The surface that this minibinder covered on a Eubacteriales amidophosphoribosyltransferase had several kinds of chemistry: a hydrophobic patch near the N-terminus, a mixed polar and aromatic helix leading into a loop with an aspartate, and a helix rich in lysine and arginine, with further loops nearby.

Target sequence: MTFLTDMIFPPRCALCDKVIISSEEHICDECRKMLVYIKQPTCFKCGKEIDSSDDEYCYDCSRHQRSYVRGYPVFNYVPPISESLQMFKYSDRQEYAAFFGSEIVKRYGDTFRRIGVDVIIPVPVHKKKYLKRGYNQAGLIASDIGRRLGIMVVDDLLVRSEDTRPQKELNPDEREQNLLNAFSLNGRCAELGSLIGNNENMRTRGRLTLLLVDDIYTTGATVEGCTRALKNMVKTVDKISEKTIVDVYYTSVAIGKV

Starting binder sequence: MTEDQILEALSTVHKGIRALKDRTIAMLDEDPENINNPIFQRKLALHFELQPLRIELLDADDEPMAGVFDDETDKYDYEWRARQRAARQ

Predicted starting complex, target first:
């Protein structure tokens, strides 16, 4: 069965897009050898590489009080990863999500288990981009991670509000504020509240630990906006005690310079 | 047609083209002899005929639309997208 499917729809390397022998590999041997992971030292907040091990935080994180706990990016946003993510967004390479999910789990799966991640939440894509593409990139990655780790994914808890003003009318500070305020909880979160309310670890620990998933982290405004919306859950979801501590972690395939 | 109606129609087309591929894979999973089934062959041929159009629609050459380009990476992607459009012409 897999043999016939692979003859008709041959698996492709998630980095160079060339045909490969086995879909279980995700990338070809040449690209595997060229793959460069984020190296220590890294920022204790966002996970970005930093120049000096004497520093705990990168410049951006030392100047911003972001409310998420910690970030876990795998790669810098440079070739070949940047081009792979571009094909994932613009060339219908949805199957690349298995490579991205496998790399996140390989590097951080034990960390997520140790932290006790209760629920995985993908960063929502804007409605118009979703309609144009037919999928949410973060959603595909989150689903793959959730399958590998056995952790529930809730893809409809966060929503991204529509903003009809042109981006060119906003200065950089206004654009950051728009991103910080662009996310809210779905009014239909009753389904999530029921599922979360039955989570024995949350009920016994008084803590809800969320893993936010995105494809790329850059300024952090998106992740912070999502985090603020998620932390408001204790005020809006009846099955979550307002004394519950909500911790939000993030993971991403890549992190970019700002 | 409004812009929203056009986007909804495009979403339906994208889902339909993807469903052709998914249906051919499901037919082979049910019975490998479906590779010889004329219905399978027709669906497969149609998928390969339509998929390049779908890719062109995903990456239409335009300025970022107001309110839809809040992706932090859109500016990094601009040169790459331009190269892909040029390569298709």
């Amino acid at each position: 069965m897999t043999f016939l499917t692979d003859m008709i729809f041959p698996p492709r390397c998630a980095l160079c897009d060339k045909v490969i022998i086995s879909s279980e590999e995700h990338i070809c041997d040449e690209c595997r050898k060229m793959l460069v992971y984020i190296k220590q030292p890294t920022c204790f907040k966002c996970g970005k590489e930093i120049d000096s091990s004497d520093d705990e935080y990168c410049y951006d994180c030392s100047r911003h009080q972001r409310s998420y706990v910690r970030g876990y990016p795998v790669f810098n946003y440079v070739p070949p990863i940047s081009e792979s993510l571009q094909m994932f967004k613009y060339s219908d390479r949805q199957e690349y999500a298995a490579f991205f999910g496998s790399e996140i789990v390989k590097r951080y799966g034990d960390t997520f288990r140790r932290i006790g991640v209760d629920v995985i939440i993908p960063v929502p894509v804007h409605k118009k981009k979703y309609l144009k593409r037919g999928y949410n990139q973060a959603g595909l990655i989150a689903s793959d991670i959730g399958r590998r780790l056995g952790i529930m994914v809730v893809d409809d808890l966060l929503v991204r509000s529509e903003d009809t003003r042109p981006q060119k009318e906003l200065n950089p500070d206004e654009r950051e504020q728009n991103l910080l305020n662009a996310f809210s909880l779905n009014g239909r979160c009753a389904e999530l509240g029921s599922l979360i309310g039955n989570n024995e670890n949350m009920r016994t620990r008084g803590r809800l630990t969320l893993l936010l998933v995105d494809d790329i982290y850059t300024t952090g405004a998106t992740v912070e906006g999502c985090t603020r919306a998620l932390k408001n859950m204790v005020k809006t979801v009846d099955k979550i005690s307002e004394k519950t501590i909500v911790d939000v972690y993030y993971t991403s395939v890549a992190i970019g310079k700002v | 047609m409004t812009e929203d109606q056009i986007l909804e129609a495009l979403s339906t087309v994208h889902k339909g083209i993807r469903a052709l591929k998914d249906r051919t894979i499901a037919m082979l999973d049910e019975d490998p002899e479906n590779i010889n089934n004329p219905i399978f062959q027709r669906k497969l041929a149609l998928h390969f005929e339509l998929q390049p159009l779908r890719i062109e629609l995903l990456d239409a050459d335009d300025e970022p639309m107001a309110g839809v380009f809040d992706d932090e990476t859109d500016k990094y992607d601009y040169e790459w997208r331009a190269r892909q459009r040029a390569a298709r012409q």

Every structure and effect described here came from a computer prediction of the complex, and none was measured.

In the starting model, the binder's first and third helices gathered hydrophobic side chains around target Leu4, Ile8 and Phe9. Binder Arg18, Gln51 and Arg54 surrounded target Asp92, while the beginning of the first helix lay against target Lys128 and Leu131. The fourth helix covered target Gln86 to Tyr90 and reached the loop around target Thr218. This design was the first template, meaning the best design so far, from which each mutant was made and against which it was judged.

The first mutant combined Phe48 to Trp with Asp71 to Asn, and predicted affinity stayed about level. In the third helix, Phe48 had touched target Ile8 and Phe9, whereas the larger tryptophan met only Phe9. Neutralizing the loop residue Asp71 removed its salt bridge to target Lys129, and binder Asp74 lost its bridge to the same lysine. Those charge pairs therefore seemed dispensable in this setting, but neither swap was kept.

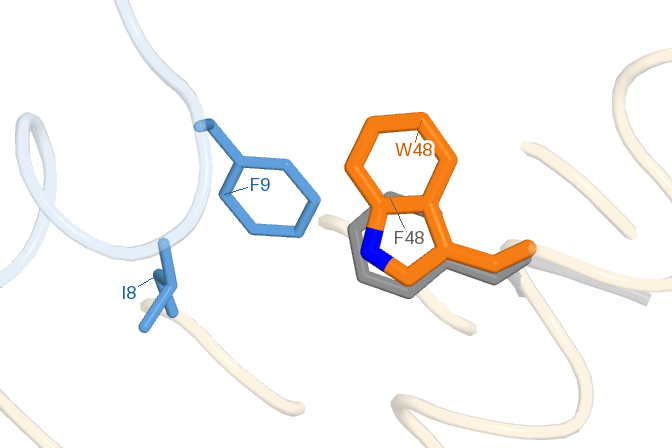
Phe48 to Trp beside target Ile8 and Phe9, with the old side chain in gray, the new one in orange and target residues in blue. Here and below, any dashes link polar atoms that lie close in one sampled model; a bond that most other predictions lack is treated as absent in the text.

Leu58 to Tyr, made alone, came out behind in the prediction. This third-helix leucine had rested against target Asp92 and Arg133. With the bulkier, more polar ring in its place, the binder could not be positioned reliably, so there were no new contacts from which to read a cause.

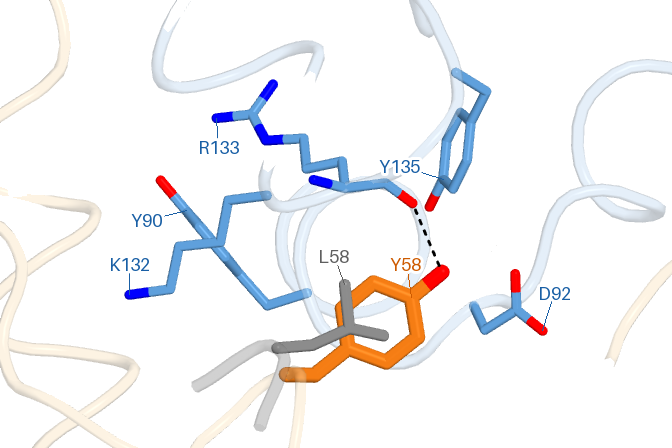
Leu58 to Tyr among target Tyr90, Asp92, Lys132 and Arg133.

Predicted affinity also fell when Leu57 to Tyr accompanied Leu58 to Tyr. Leu57 had only grazed target Lys132, and the mutant's placement was again uncertain. A second aromatic ring next door evidently offered no rescue.

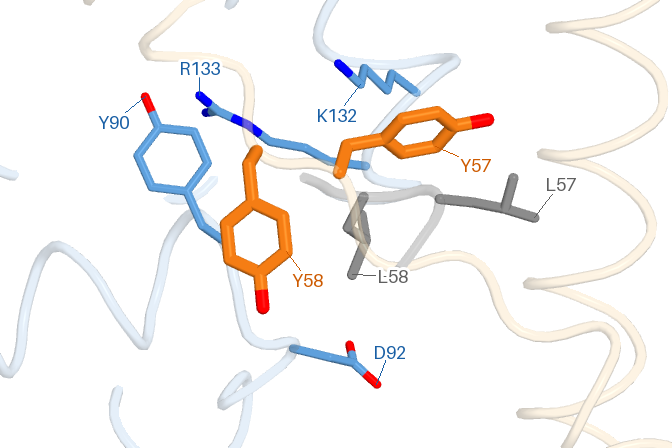
Leu57 to Tyr and Leu58 to Tyr, laid onto the template's pose near target Tyr90, Asp92, Lys132 and Arg133.

Ser11 to Met with Leu28 to Asn, both in the first helix, was predicted to be damaging. The small serine had sat against target Leu131, and Leu28 against target Leu4. No dependable arrangement emerged for the mutant. Methionine may have crowded the first site, or the polar asparagine may have been a poor partner for leucine at the second.

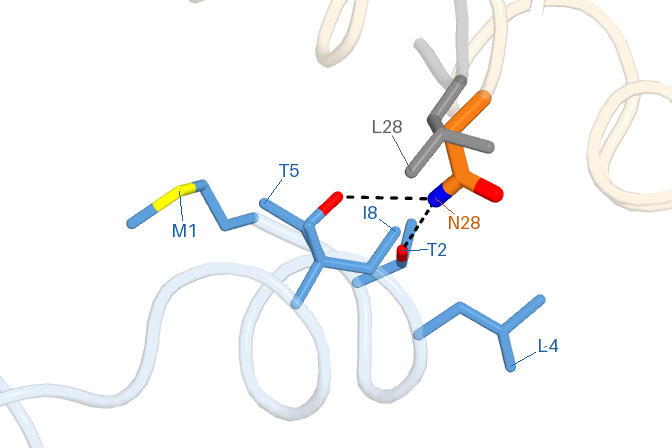
Leu28 to Asn near target Met1, Leu4, Thr5 and Ile8.

With Asp29 to Pro and Leu44 to Tyr, predicted affinity fell steeply. Asp29 in the first helix had touched target Met1, and Leu44 in the third had nestled against target Ile8 and Phe9. Proline lacks the backbone hydrogen that helices use for bonding, and tyrosine would bring bulk and a hydroxyl into a hydrophobic cluster. Either could explain why the model found no convincing fit.

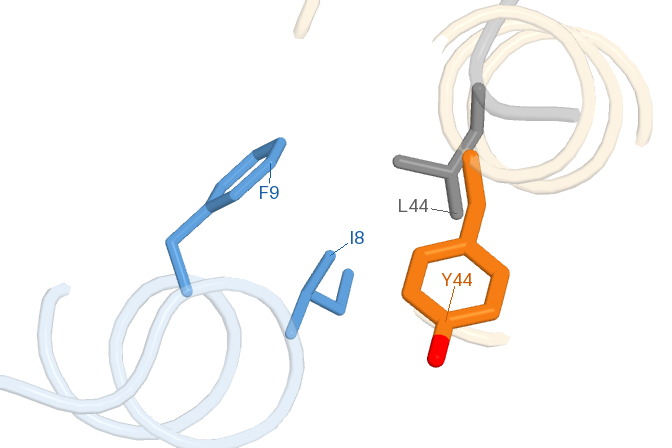
Leu44 to Tyr, laid onto the template's pose beside target Ile8 and Phe9.

A fourth-helix mutant, Trp80 to Thr plus Arg81 to Trp, came out behind the template in the prediction. Trp80 had spread across target Gln86, Met87 and Tyr90 and hydrogen-bonded to the glutamine. Arg81 had leaned on Tyr90, close to the like charge of target Lys132. The new complex was too uncertain to interpret, but threonine could hardly cover the same area, and a tryptophan one step along a helix points in a different direction.

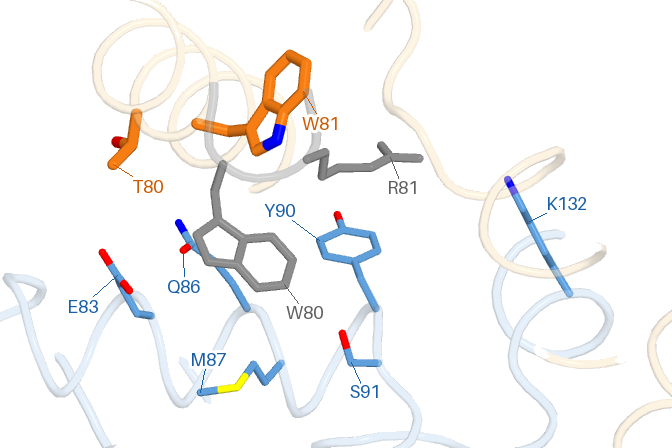
Trp80 to Thr and Arg81 to Trp, laid onto the template's pose by target Gln86, Met87, Tyr90 and Lys132.

Asp29 to Glu together with Leu58 to Tyr was predicted to be tolerated, leaving the template unchanged. Glu29 let go of target Met1, while Tyr58 lay against target Lys132 and Arg133, whose long side chains can accommodate an aromatic ring. Tyrosine could thus fit at position 58, although the contacts did not explain why it fared better here than alone.

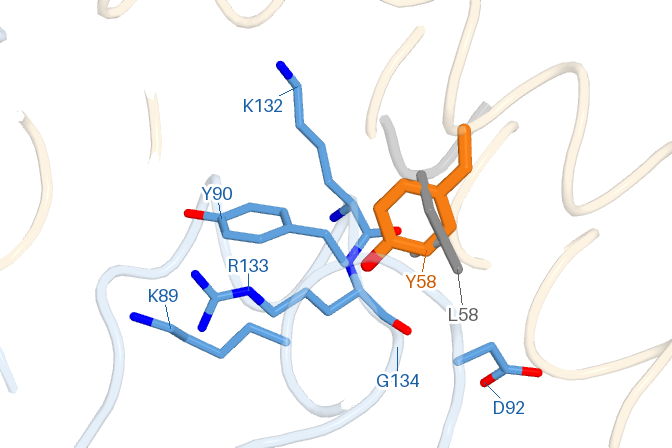
Leu58 to Tyr with target Tyr90, Asp92, Lys132 and Arg133 around it.

Swapping Ile55 to Leu and Arg83 to Lys made little difference to predicted affinity, and the pair was not carried forward. In the third helix, Leu55 only brushed target Ser91 and Asp92, which isoleucine had contacted more fully. In the fourth, Lys83 did not maintain the arginine's salt bridge to target Glu83. Neither original contact appeared essential, though a new backbone hydrogen bond from binder Phe69 to target Arg160 may have compensated.

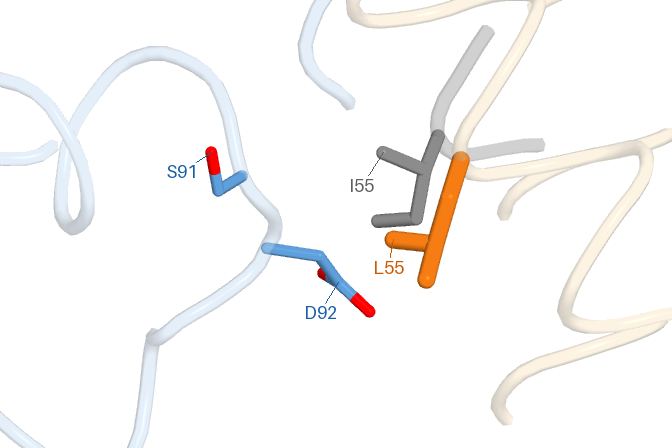
Ile55 to Leu next to target Ser91 and Asp92.

The combination of Lys21 to Trp, His47 to Val and Glu72 to Ser lowered predicted affinity. Lys21 and His47 had flanked target Phe9 from the first and third helices. Glu72, at the start of the fourth, had hydrogen-bonded with target Thr218, Thr219 and the backbone of Thr222, a network that serine was probably too short to reproduce. Without a trustworthy structure, the loss could not be assigned to either site.

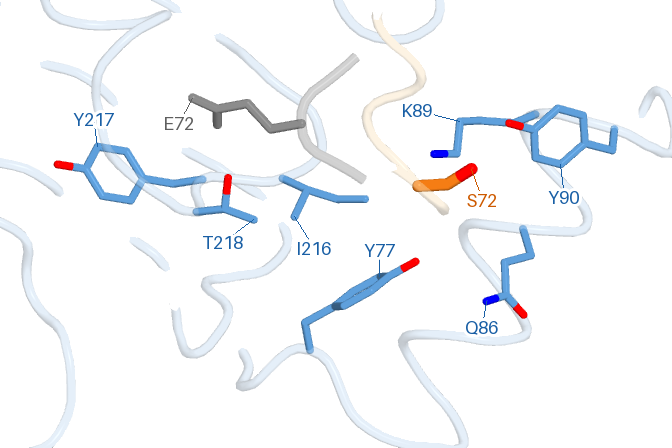
Glu72 to Ser, laid onto the template's pose near target Ile216, Tyr217 and Thr218.

Gln51 to Glu with Leu58 to Met came out about even in the prediction and was set aside. Gln51, in the third helix, had hydrogen-bonded to target Asp92, and glutamate put a negative charge beside that acid instead. Met58 touched target Lys132 in place of Asp92 and Arg133. New salt bridges from binder Asp70 and Asp71 to target Arg165 and Arg160, respectively, may have offset the repulsion.

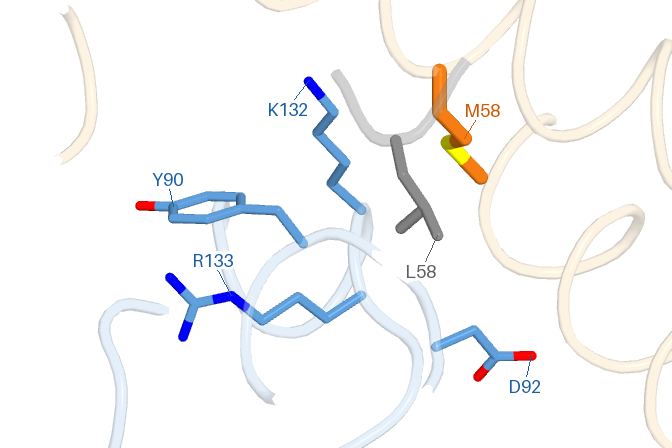
Leu58 to Met amid target Tyr90, Asp92, Lys132 and Arg133.

A mutant carrying Leu58 to Glu, Gly67 to His and Tyr76 to Lys was predicted to be damaging. Glutamate would have brought an acid to where leucine had met target Asp92, and lysine removed the fourth-helix ring that had touched target Tyr77. Gly67 had no lasting target contact, but may have given its loop useful flexibility. These remained possibilities, since the binder's position was unresolved.

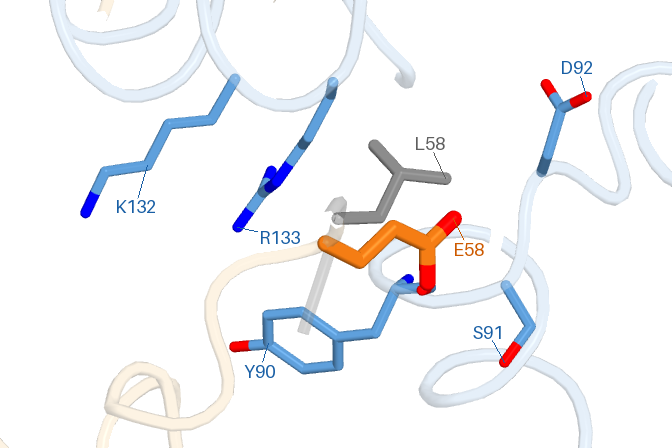
Leu58 to Glu near target Ser91, Asp92, Lys132 and Arg133.

Predicted affinity rose with Tyr76 to Leu and Glu79 to Ala, and this fourth-helix mutant became the template. Leu76 kept the contact with target Tyr77 and added a hydrogen bond from its backbone to target Gln86. Position 79 had no steady partner on the target before or after, though alanine generally favors a helix. The binder also shifted, bringing its His14 against target Lys132 and its Arg18 to target Lys132 and Arg133, while hydrogen bonds to target Arg160 and Lys89 were lost. The gain may have come from this reseating, and neither swap could be credited alone.

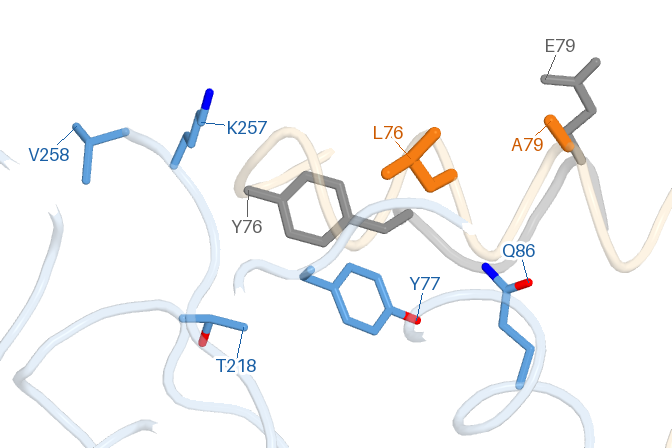
Tyr76 to Leu and Glu79 to Ala with target Tyr77, Gln86 and Thr218.

On that template, Arg23 to Ile came out far ahead in the prediction and was carried forward. Neither side chain at this first-helix position made a persistent contact with the target, yet the binder moved again. Its Leu7 settled against target Leu131 and its Leu10 against target Lys132. Binder His14 exchanged packing on that lysine for a hydrogen bond to its backbone, and Arg18 gave up its recently gained contacts. The effect was apparently indirect, perhaps through the way the binder's own helices fitted together, and it showed that a residue away from the interface can matter greatly.

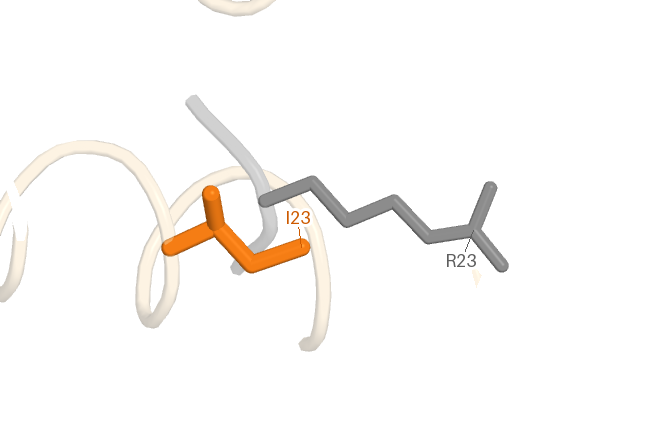
Arg23 to Ile, with no target residue close enough to be drawn.

Together, Ile55 to Leu, Leu58 to Tyr and Asp61 to His were predicted to be advantageous, and all three third-helix swaps entered the template. Position 55 was by now out of steady contact with either side chain. Leu58 had come to lie on target Tyr90 and Lys132, and tyrosine kept both contacts while adding a hydrogen bond to the lysine's backbone. His61 replaced the aspartate's salt bridge to that lysine with a hydrogen bond and packing. Tyr58 had now appeared in losing, neutral and winning mutants, which suggested that its value depended on the binder's seating and the accompanying swaps.

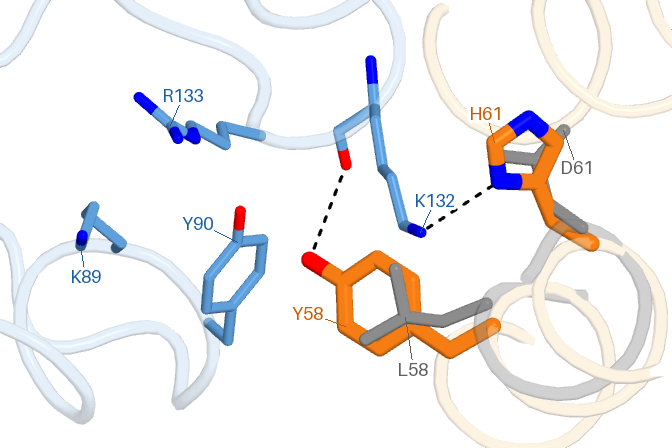
Leu58 to Tyr and Asp61 to His beside target Lys89, Tyr90, Lys132 and Arg133.

Leu10 to Lys sent predicted affinity sharply down. This first-helix leucine had pressed against target Lys132, and the mutant had no well-defined place on the target. The likely reason was that a hydrophobic contact had given way to a positive charge facing an already positive helix.

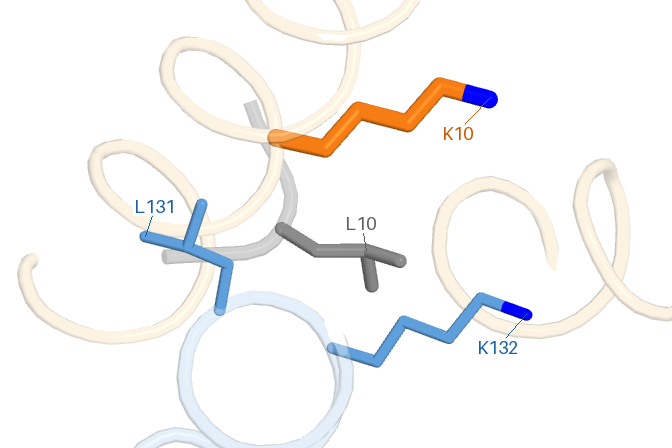
Leu10 to Lys next to target Leu131 and Lys132.

Phe40 to Glu with Arg54 to Met, both in the third helix, came out far behind in the prediction. Phe40 had only skimmed target Ile8, whereas Arg54 had hydrogen-bonded to the backbone of target Tyr90 and rested on Ser91. Neither replacement held on to the target. Binder Glu3 and Leu10 also lost target Lys128 and Lys132, although Arg18 gained a salt bridge to target Asp92. Methionine's inability to donate the arginine's hydrogen bond may have mattered, as may a new charge beside the hydrophobic cluster.

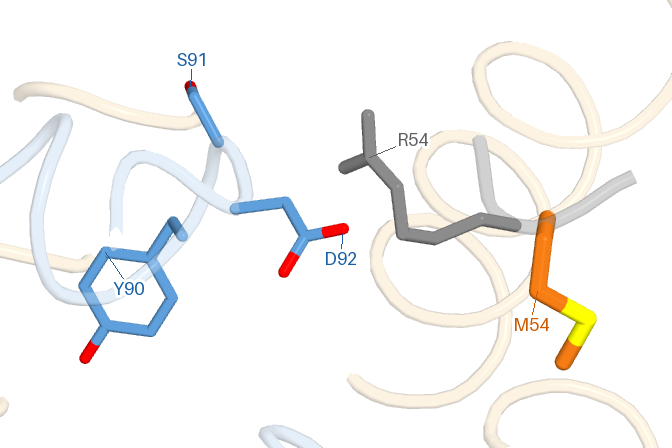
Arg54 to Met by target Tyr90, Ser91 and Asp92.

Predicted affinity fell for the mutant with His14 to Tyr, Leu28 to Ser and Gln51 to Lys. His14 had hydrogen-bonded to the backbone of target Lys132 and Arg133, but the longer tyrosine bonded to target Asp92 and Gln94 instead. Ser28 scarcely reached target Leu4, the leucine's former partner. Lys51 lost the hydrogen bond to target Asp92 and sat near the like charge of target Arg93. Any of these could have contributed, and the tyrosine's new contacts did not make up the difference.

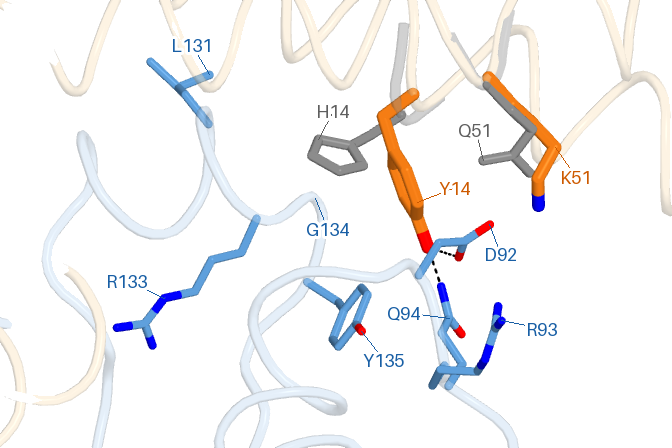
His14 to Tyr and Gln51 to Lys among target Asp92, Arg93, Gln94, Arg133 and Gly134.

The best design overall thus carried Arg23 to Ile, Ile55 to Leu, Leu58 to Tyr, Asp61 to His, Tyr76 to Leu and Glu79 to Ala. It came out far ahead of the start in the prediction, with a confidently modelled interface.

Final binder sequence: MTEDQILEALSTVHKGIRALKDITIAMLDEDPENINNPIFQRKLALHFELQPLRLELYDAHDEPMAGVFDDETDKLDYAWRARQRAARQ

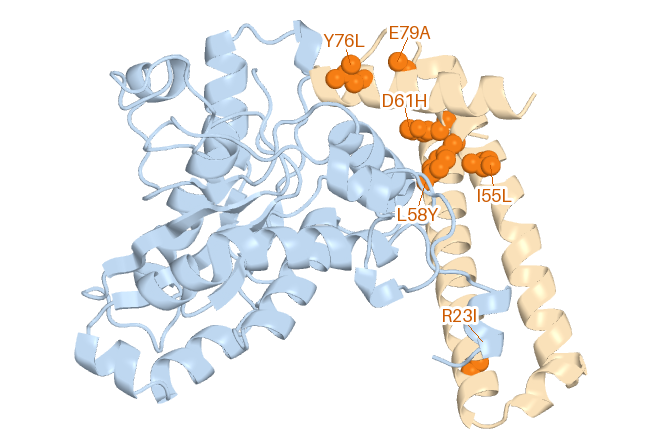
The whole final complex, with the target in pale blue, the binder in pale orange and the side chains that differ from the start as orange spheres.

The predictions favored a binder that enclosed target Lys132. Binder Leu7 and Leu10 supplied hydrophobic packing, His14 and Tyr58 hydrogen-bonded to its backbone, and His61 and Asp62 met its side chain. The patch of target Leu4, Ile8 and Phe9 suited nonpolar partners at binder positions 25, 28, 35, 44 and 48, flanked by Lys21 and His47. Along target Gln86 to Asp92, the favored design offered hydrogen-bond donors at binder positions 51, 54 and 81, an acid at 77 and a broad aromatic ring at 80. Acids at binder positions 3 and 74 paired with target Lys128 and Lys129. Isoleucine at 23, and Leu76 together with Ala79, were also favored, apparently for how they seated the binder.

The clearest thing to avoid, by these predictions, was a positive charge at binder position 10. Polar replacements at 28, 40 and 44, proline at 29, and the loss of His14, Arg54 or Trp80 were also suspect, though each was tested only alongside other swaps. Tyrosine at 58 was favored only in combination and after the binder had shifted, so a swap rejected on one template could deserve another try on the next.